# Fitting a minibinder to a bacterial ABM domain

A helical glycine, with no side chain to cover its backbone, lay at the heart of the site on the target, a bacterial ABM domain-containing protein. A 64-residue minibinder met that helix and the following loop, mainly through its own first and third helices.

Target: MYYRITTYSIDPSREEDAYALADSLREQMKAVAGLRTVHACQTDDEGGTMVVSCYDNEEAAAAAQSQIQTILGTMAQYMTSAPEVTAGPVAWEM

Starting binder: SSEEKSEEEFARRFEELVEAFAGKSPEEVVEIYEAFKEEVEEEGGFTEDFLRKFAYLLLFFLQQ

The predicted pose of the binder on its target:
Amino acid sequence: MYYRITTYSIDPSREEDAYALADSLREQMKAVAGLRTVHACQTDDEGGTMVVSCYDNEEAAAAAQSQIQTILGTMAQYMTSAPEVTAGPVAWEM
Amino acid sequence: SSEEKSEEEFARRFEELVEAFAGKSPEEVVEIYEAFKEEVEEEGGFTEDFLRKFAYLLLFFLQQ
Repeated sequence: MYYRITTYSIDPSREEDAYALADSLREQMKAVAGLRTVHACQTDDEGGTMVVSCYDNEEAAAAAQSQIQTILGTMAQYMTSAPEVTAGPVAWEM
Repeated sequence: SSEEKSEEEFARRFEELVEAFAGKSPEEVVEIYEAFKEEVEEEGGFTEDFLRKFAYLLLFFLQQ
């Protein structure tokens, strides 16, 4: 398994619109080969967001990158801070 | 004088930029962004907040 974690803030007043857009993209995300799960977590009361994506493996994550960027690129219209990404293979699980 | 762009115009230009970035290499994405930024700055009417969101989109596509 390979994880990609994206962190950014969104305008709290636009949070409902942002998640409505995410809902509209659900079927496209489900069609991404090797994408297992996507969770968007609220990290504070000011629009802080952490998106956690799990892929079958690193190769699947690399192959999906362009497709995912295109699907989720429109989410950037709601961002109030620069997005940051960290990613890696699973080294331990329970 | 230039008129302030509507949210609808911003959304349309934003979607255009997403489509232009699709499938491009990081080098190509930067070149497209620079041309797009020059065009929109010359056109005028975009708020600084809207211009900043175009830059966030660039960073999103340059991730990795």

All structures and outcomes came from computation, and none was measured experimentally.

## Asparagines in place of Ser1 and Lys53

Binder Ser1 had no lasting contact, while Lys53 lay against target Gln77 and hydrogen-bonded to the Met79 backbone. Asparagine at both positions made predicted binding no different, so the start remained the running best. Asn53 bonded to the backbones of target Ala76, Gln77 and Met79, perhaps offsetting binder Leu59's lost contact with target Pro83.

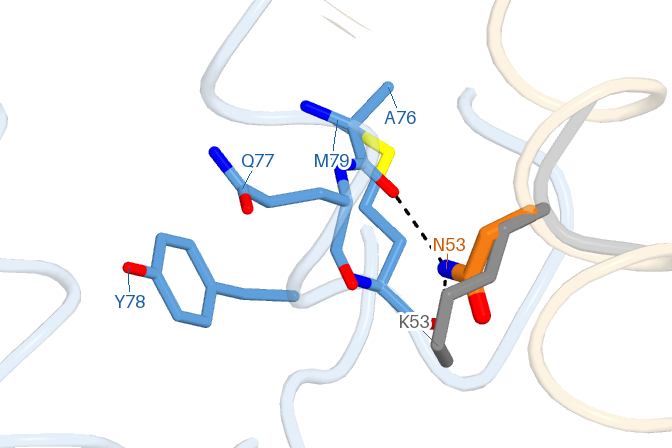
Asparagine (orange) in place of Lys53 (gray), with target Ala76 to Met79 (blue). Here and below, any dashes link polar atoms that lie close in one sampled model; only those that persist from model to model count as bonds in the text.

## Serine in place of Tyr56

Binder Tyr56 covered the target loop from Met79 to Ala82 and hydrogen-bonded to the Thr80 backbone. For the serine mutant, the modelled interface bound worse. No reliable placement emerged, and serine was probably too small to cover the loop.

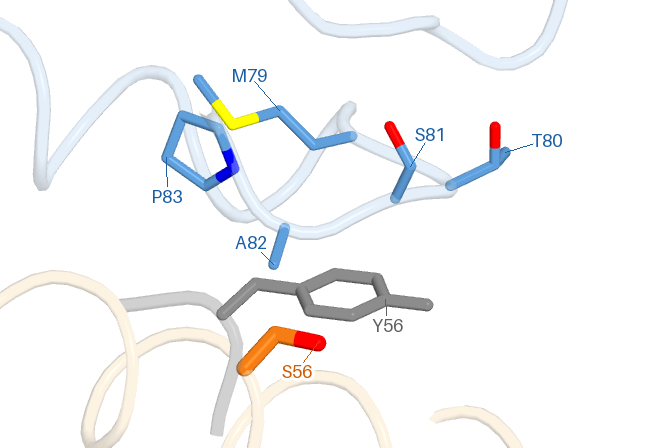
Serine in place of Tyr56, with target Met79 to Pro83.

## Leucine in place of Phe14, glutamate in place of Leu59

Binder Phe14 rested on target Thr74, Ala76 and Gln77, and Leu59 on target Pro83. The computed verdict was an improved binder, which became the running best. Leu14 kept the ring's partners, while Glu59 only grazed Pro83. Leucine may have fitted the helix more easily, or glutamate suited an exposed edge, but neither change was tested alone.

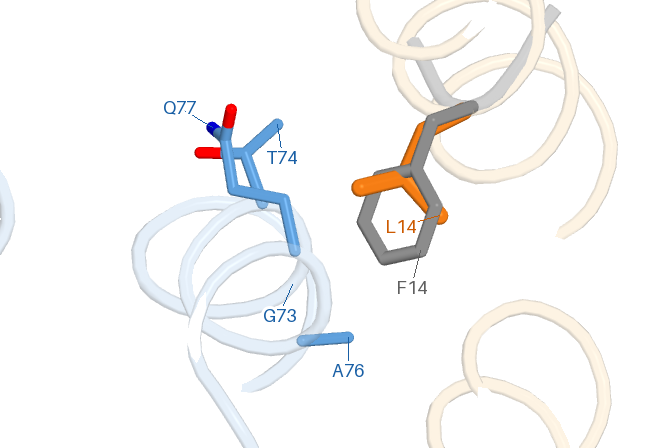
Leucine in place of Phe14, with target Gly73, Thr74, Ala76 and Gln77.

## Asparagine in place of Phe10, alanine in place of Gln64

Binder Phe10 leaned on target Gln77, and Gln64 brushed target Gln65 and Val85. Together, the changes sharply lowered predicted affinity. The docking became uncertain. Losing the ring's cover over Gln77 was one plausible cause, though either change could have mattered.

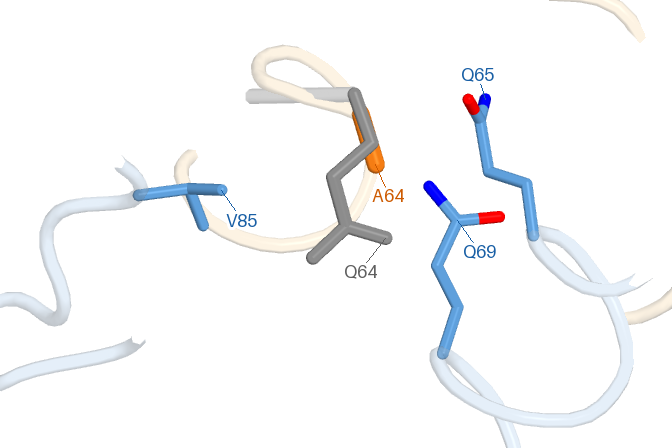
Alanine in place of Gln64, with target Gln65, Gln69 and Val85.

## Glutamine in place of Tyr56, lysine in place of Leu57

Binder Tyr56 spanned the target loop, and Leu57 sat over target Gly73 and Ala76. This pair made predicted binding much weaker. No dependable complex formed, possibly because the mutant both removed a ring and brought charge onto a nonpolar patch.

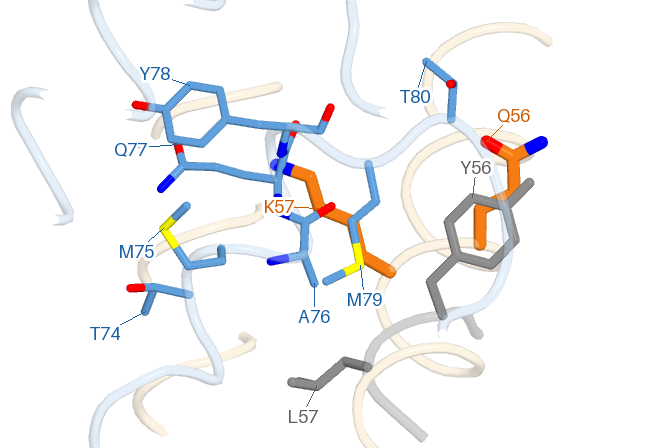
Glutamine in place of Tyr56 and lysine in place of Leu57, overlaid on the earlier pose with target Thr74 to Thr80.

## Histidine in place of Phe10, isoleucine in place of Val18

Binder Phe10 touched target Gln77, and Val18 met target Thr70 and Gly73. This mutant was predicted to bind worse. Its position was unresolved, leaving a more polar ring and crowding near the glycine as possible explanations.

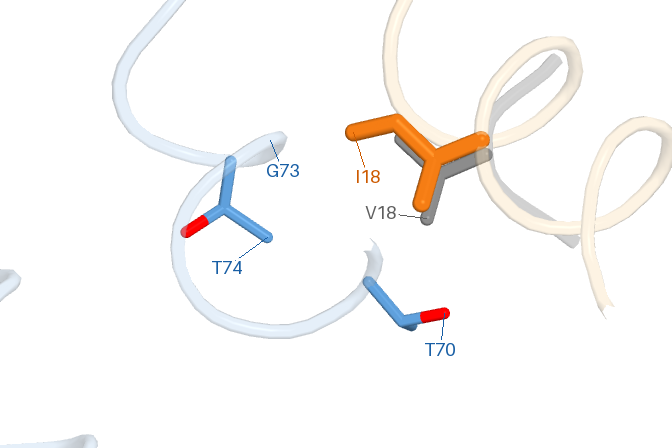
Isoleucine in place of Val18, with target Thr70, Gly73 and Thr74.

## Valine in place of Leu57

Binder Leu57 covered target Gly73 and Ala76. The computed verdict was an equivalent binder, and leucine stayed. The shorter valine scarcely reached either partner. Binder Ala22 gained target Thr70 as Leu14 lost target Ala76, suggesting a small compensating shift.

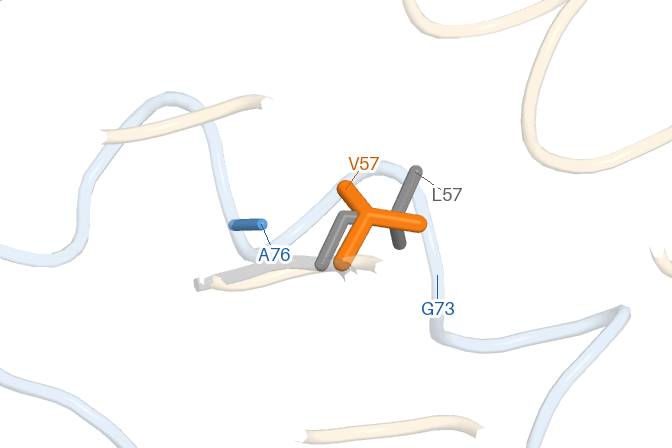
Valine in place of Leu57, with target Gly73 and Ala76.

## Methionine in place of Ala22, isoleucine in place of Phe61

Binder Ala22 skimmed target Thr70, while Phe61 lay against target Gln69 and bonded to it through its own backbone. The changes lowered modelled affinity. Met22 settled on Thr70 and Ile61 kept the Gln69 interactions, but binder Leu57 lost target Ala76. Binder Lys53 gained a bond to the target Gln77 backbone yet approached target Arg14, so charge repulsion may have contributed.

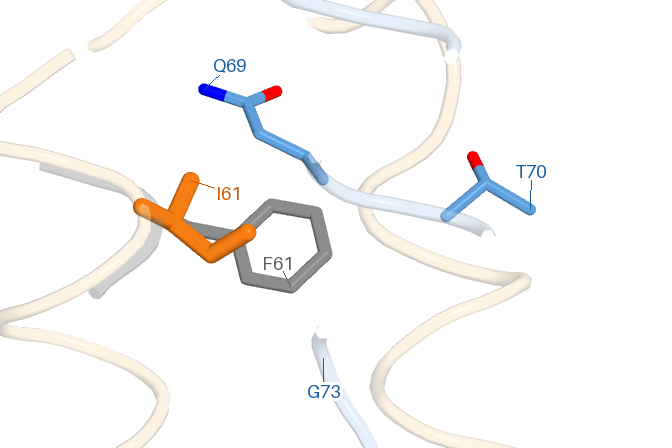
Isoleucine in place of Phe61, with target Gln69, Thr70 and Gly73.

## Arginine in place of Leu14

Binder Leu14 nestled against target Thr74, Ala76 and Gln77. Arginine made predicted binding far weaker. No trustworthy arrangement was found. A spot that accepted phenylalanine and leucine probably could not bury a long, charged side chain.

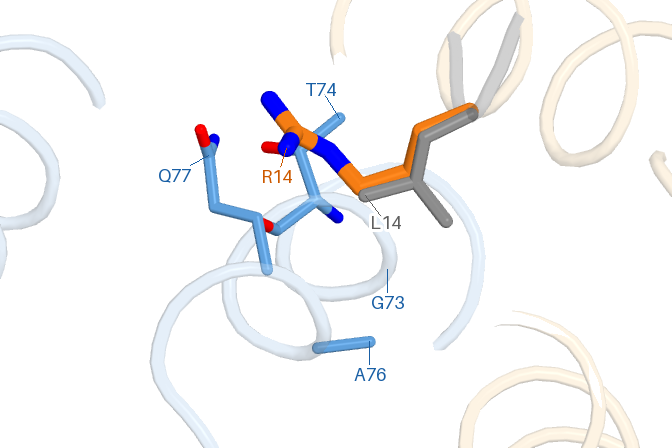
Arginine in place of Leu14, overlaid on the earlier pose with target Gly73, Thr74, Ala76 and Gln77.

## Valine in place of Glu15, isoleucine in place of Ala22

Binder Glu15 and Ala22 lightly touched target Thr74 and Thr70, respectively. The mutant's modelled interface bound no differently, and it was set aside. Val15 met Thr74, and Ile22 reached target Ser66 and Gln69. Binder Phe10, Leu14 and Val18 each gave up an earlier contact, possibly cancelling the gains.

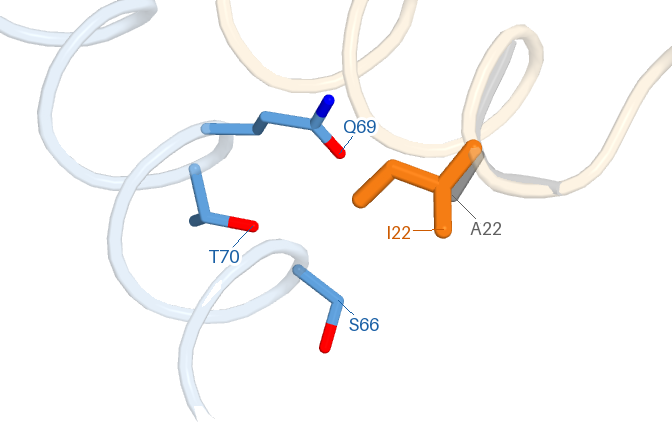
Isoleucine in place of Ala22, with the old binder overlaid on the new pose beside target Ser66, Gln69 and Thr70.

## Tyrosine in place of Lys53, glutamine in place of Phe61

Binder Lys53 now lay along target Gln77 and Tyr78, and Phe61 against target Gln69. The computed verdict was a severely impaired binder. It had no settled orientation, and either the bulk of Tyr53 or the polarity of Gln61 could have been responsible.

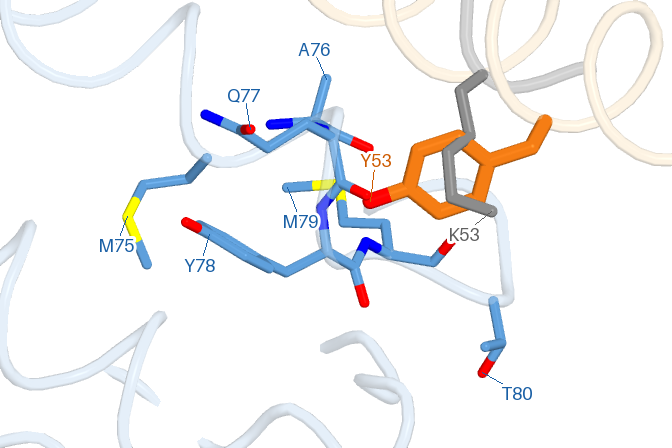
Tyrosine in place of Lys53, overlaid on the earlier pose with target Met75 to Thr80.

## Alanine in place of Arg12

Arg12, in the binder's first helix, made no persistent contact with the target. Alanine raised predicted affinity and was carried into the running best. It made no lasting contact either, so contacts did not explain the gain. Alanine's preference for helices may have helped.

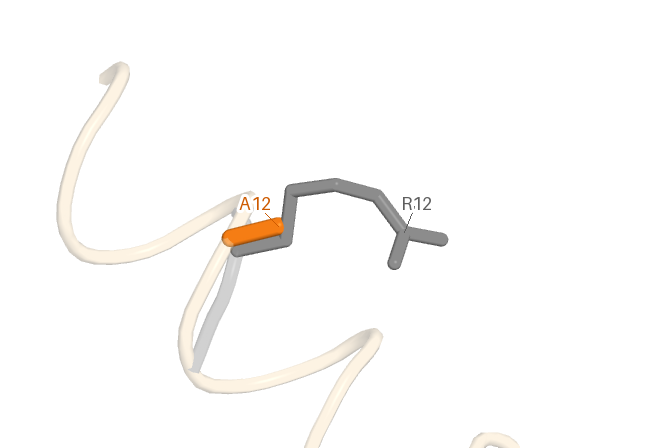
Alanine in place of Arg12, with no target residue near enough to draw.

## Asparagine in place of Lys53

In the running best, Lys53 stretched across target Ala76, Gln77 and Tyr78. Asparagine made predicted binding much weaker. It bonded to the Gln77 backbone but missed Tyr78, and the salt bridge from binder Glu7 to target Arg14 vanished. Since the first mutant tolerated asparagine, its cost seemed to depend on the surrounding sequence.

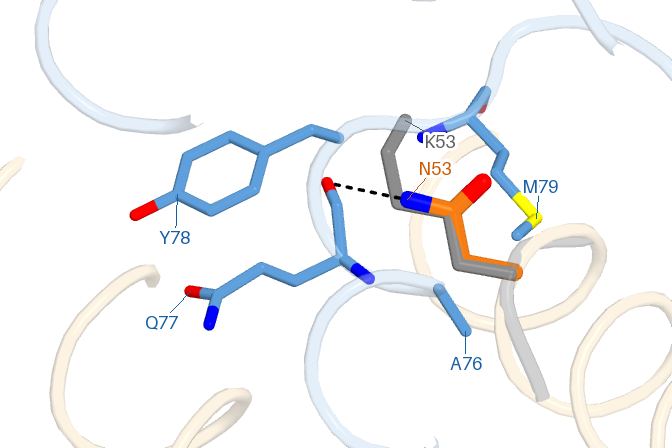
Asparagine in place of Lys53, with target Ala76 to Met79.

## Threonine in place of Glu15, glutamine in place of Tyr56

Binder Glu15 rested on target Thr74, and Tyr56 still lined the target loop. This mutant was expected to bind far worse. Its placement was unreliable, as with earlier polar replacements for Tyr56, although threonine might also have unsettled the first helix.

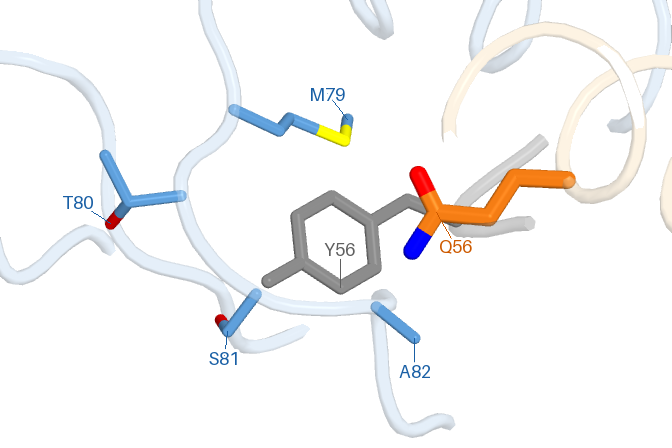
Glutamine in place of Tyr56, with target Met79 to Ala82.

## Isoleucine in place of Tyr56, valine in place of Glu59

Binder Tyr56 and Glu59 together followed target Met79 to Pro83. The computed verdict was an equivalent binder, and neither change was kept. Ile56 touched target Ala76 and Met79 to Ser81 without the Thr80 hydrogen bond, while Val59 took over target Ala82. Shared nonpolar packing apparently stood in for the tyrosine.

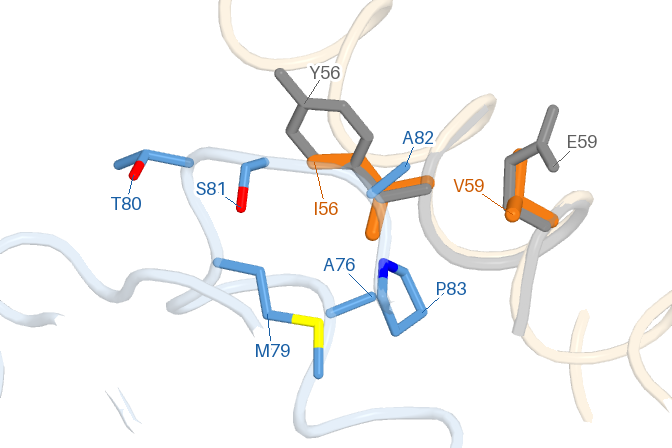
Isoleucine in place of Tyr56 and valine in place of Glu59, with target Ala76 and Met79 to Pro83.

## Histidine in place of Leu14, tyrosine in place of Lys53

Binder Leu14 and Lys53 both pressed on target Ala76 and Gln77. The changes greatly lowered predicted affinity. No clear binding mode remained, perhaps because rigid, partly polar rings fitted this end of the target helix poorly.

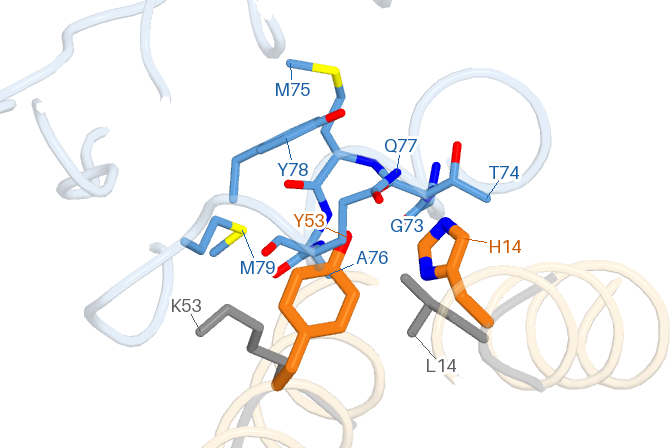
Histidine in place of Leu14 and tyrosine in place of Lys53, overlaid on the earlier pose with target Gly73 to Met79.

## Isoleucine in place of Val18, asparagine in place of Lys53

Binder Val18 faced target Thr70 and Gly73, and Lys53 faced target Ala76 to Tyr78. The pair made modelled binding far weaker. Ile18 added target Thr74, but Asn53 again missed Tyr78, and binder Leu14 lost Ala76. Asparagine alone had been costly in this background, making it the likelier cause.

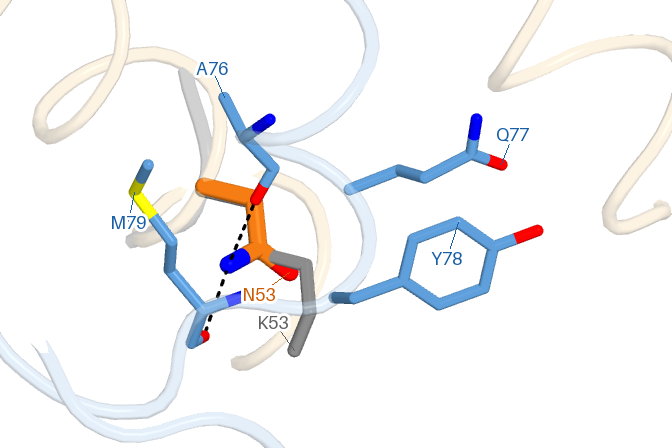
Asparagine in place of Lys53, with target Ala76 to Met79.

## Leucine in place of Ala11, alanine in place of Gln63

Binder Ala11 just reached target Gln77, and Gln63 lay on target Val85. The mutant's modelled interface bound better, and both changes were kept. Leu11 still only brushed Gln77, while Ala63 retained Val85 and bonded through its backbone to target Arg4. Binder Glu59 gained target Ala82, although Leu14 lost target Ala76 and Phe60 lost a backbone bond to target Gln69. The binder's tail may have seated better, but neither change was isolated.

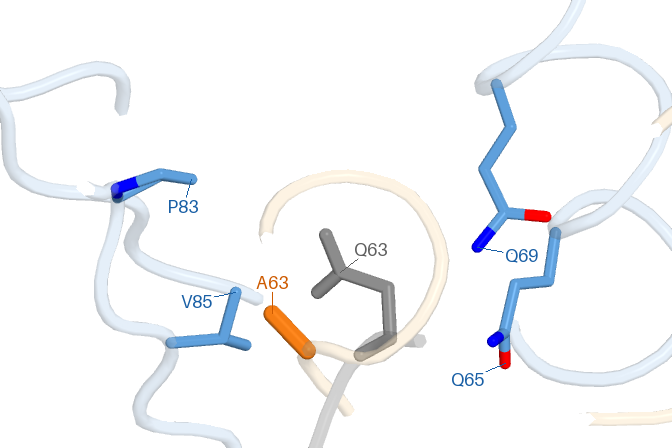
Alanine in place of Gln63, with target Gln65, Gln69, Pro83 and Val85.

## The final design and the target's preferences

That mutant was the overall best, with a confidently modelled interface and far stronger predicted binding than the start. It carried leucine in place of Ala11 and Phe14, alanine in place of Arg12 and Gln63, and glutamate in place of Leu59.

Final binder: SSEEKSEEEFLARLEELVEAFAGKSPEEVVEIYEAFKEEVEEEGGFTEDFLRKFAYLLEFFLAQ

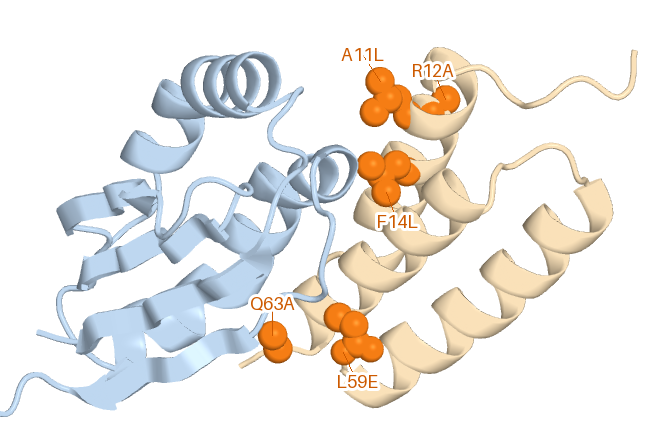
The final complex, with the target pale blue, the binder pale orange and side chains differing from the start as orange spheres.

The predictions favored nonpolar cover for the target helix around Gly73, supplied by binder Phe10, Leu14, Val18, Leu57, Phe61 and the never-varied Phe60. Along the target loop they favored binder Tyr56, or isoleucine there paired with Val59. At the helix end they came to prefer the long Lys53, alongside binder Glu7's salt bridge to target Arg14. Alanine suited binder position 12 and, together with Leu11, position 63.

They disfavored arginine at binder position 14, serine at 56 and, in the later background, asparagine at 53. Glutamine at 56, tyrosine at 53, lysine at 57 and replacements for Phe10 or Phe61 also looked best avoided, though that evidence came only from paired changes.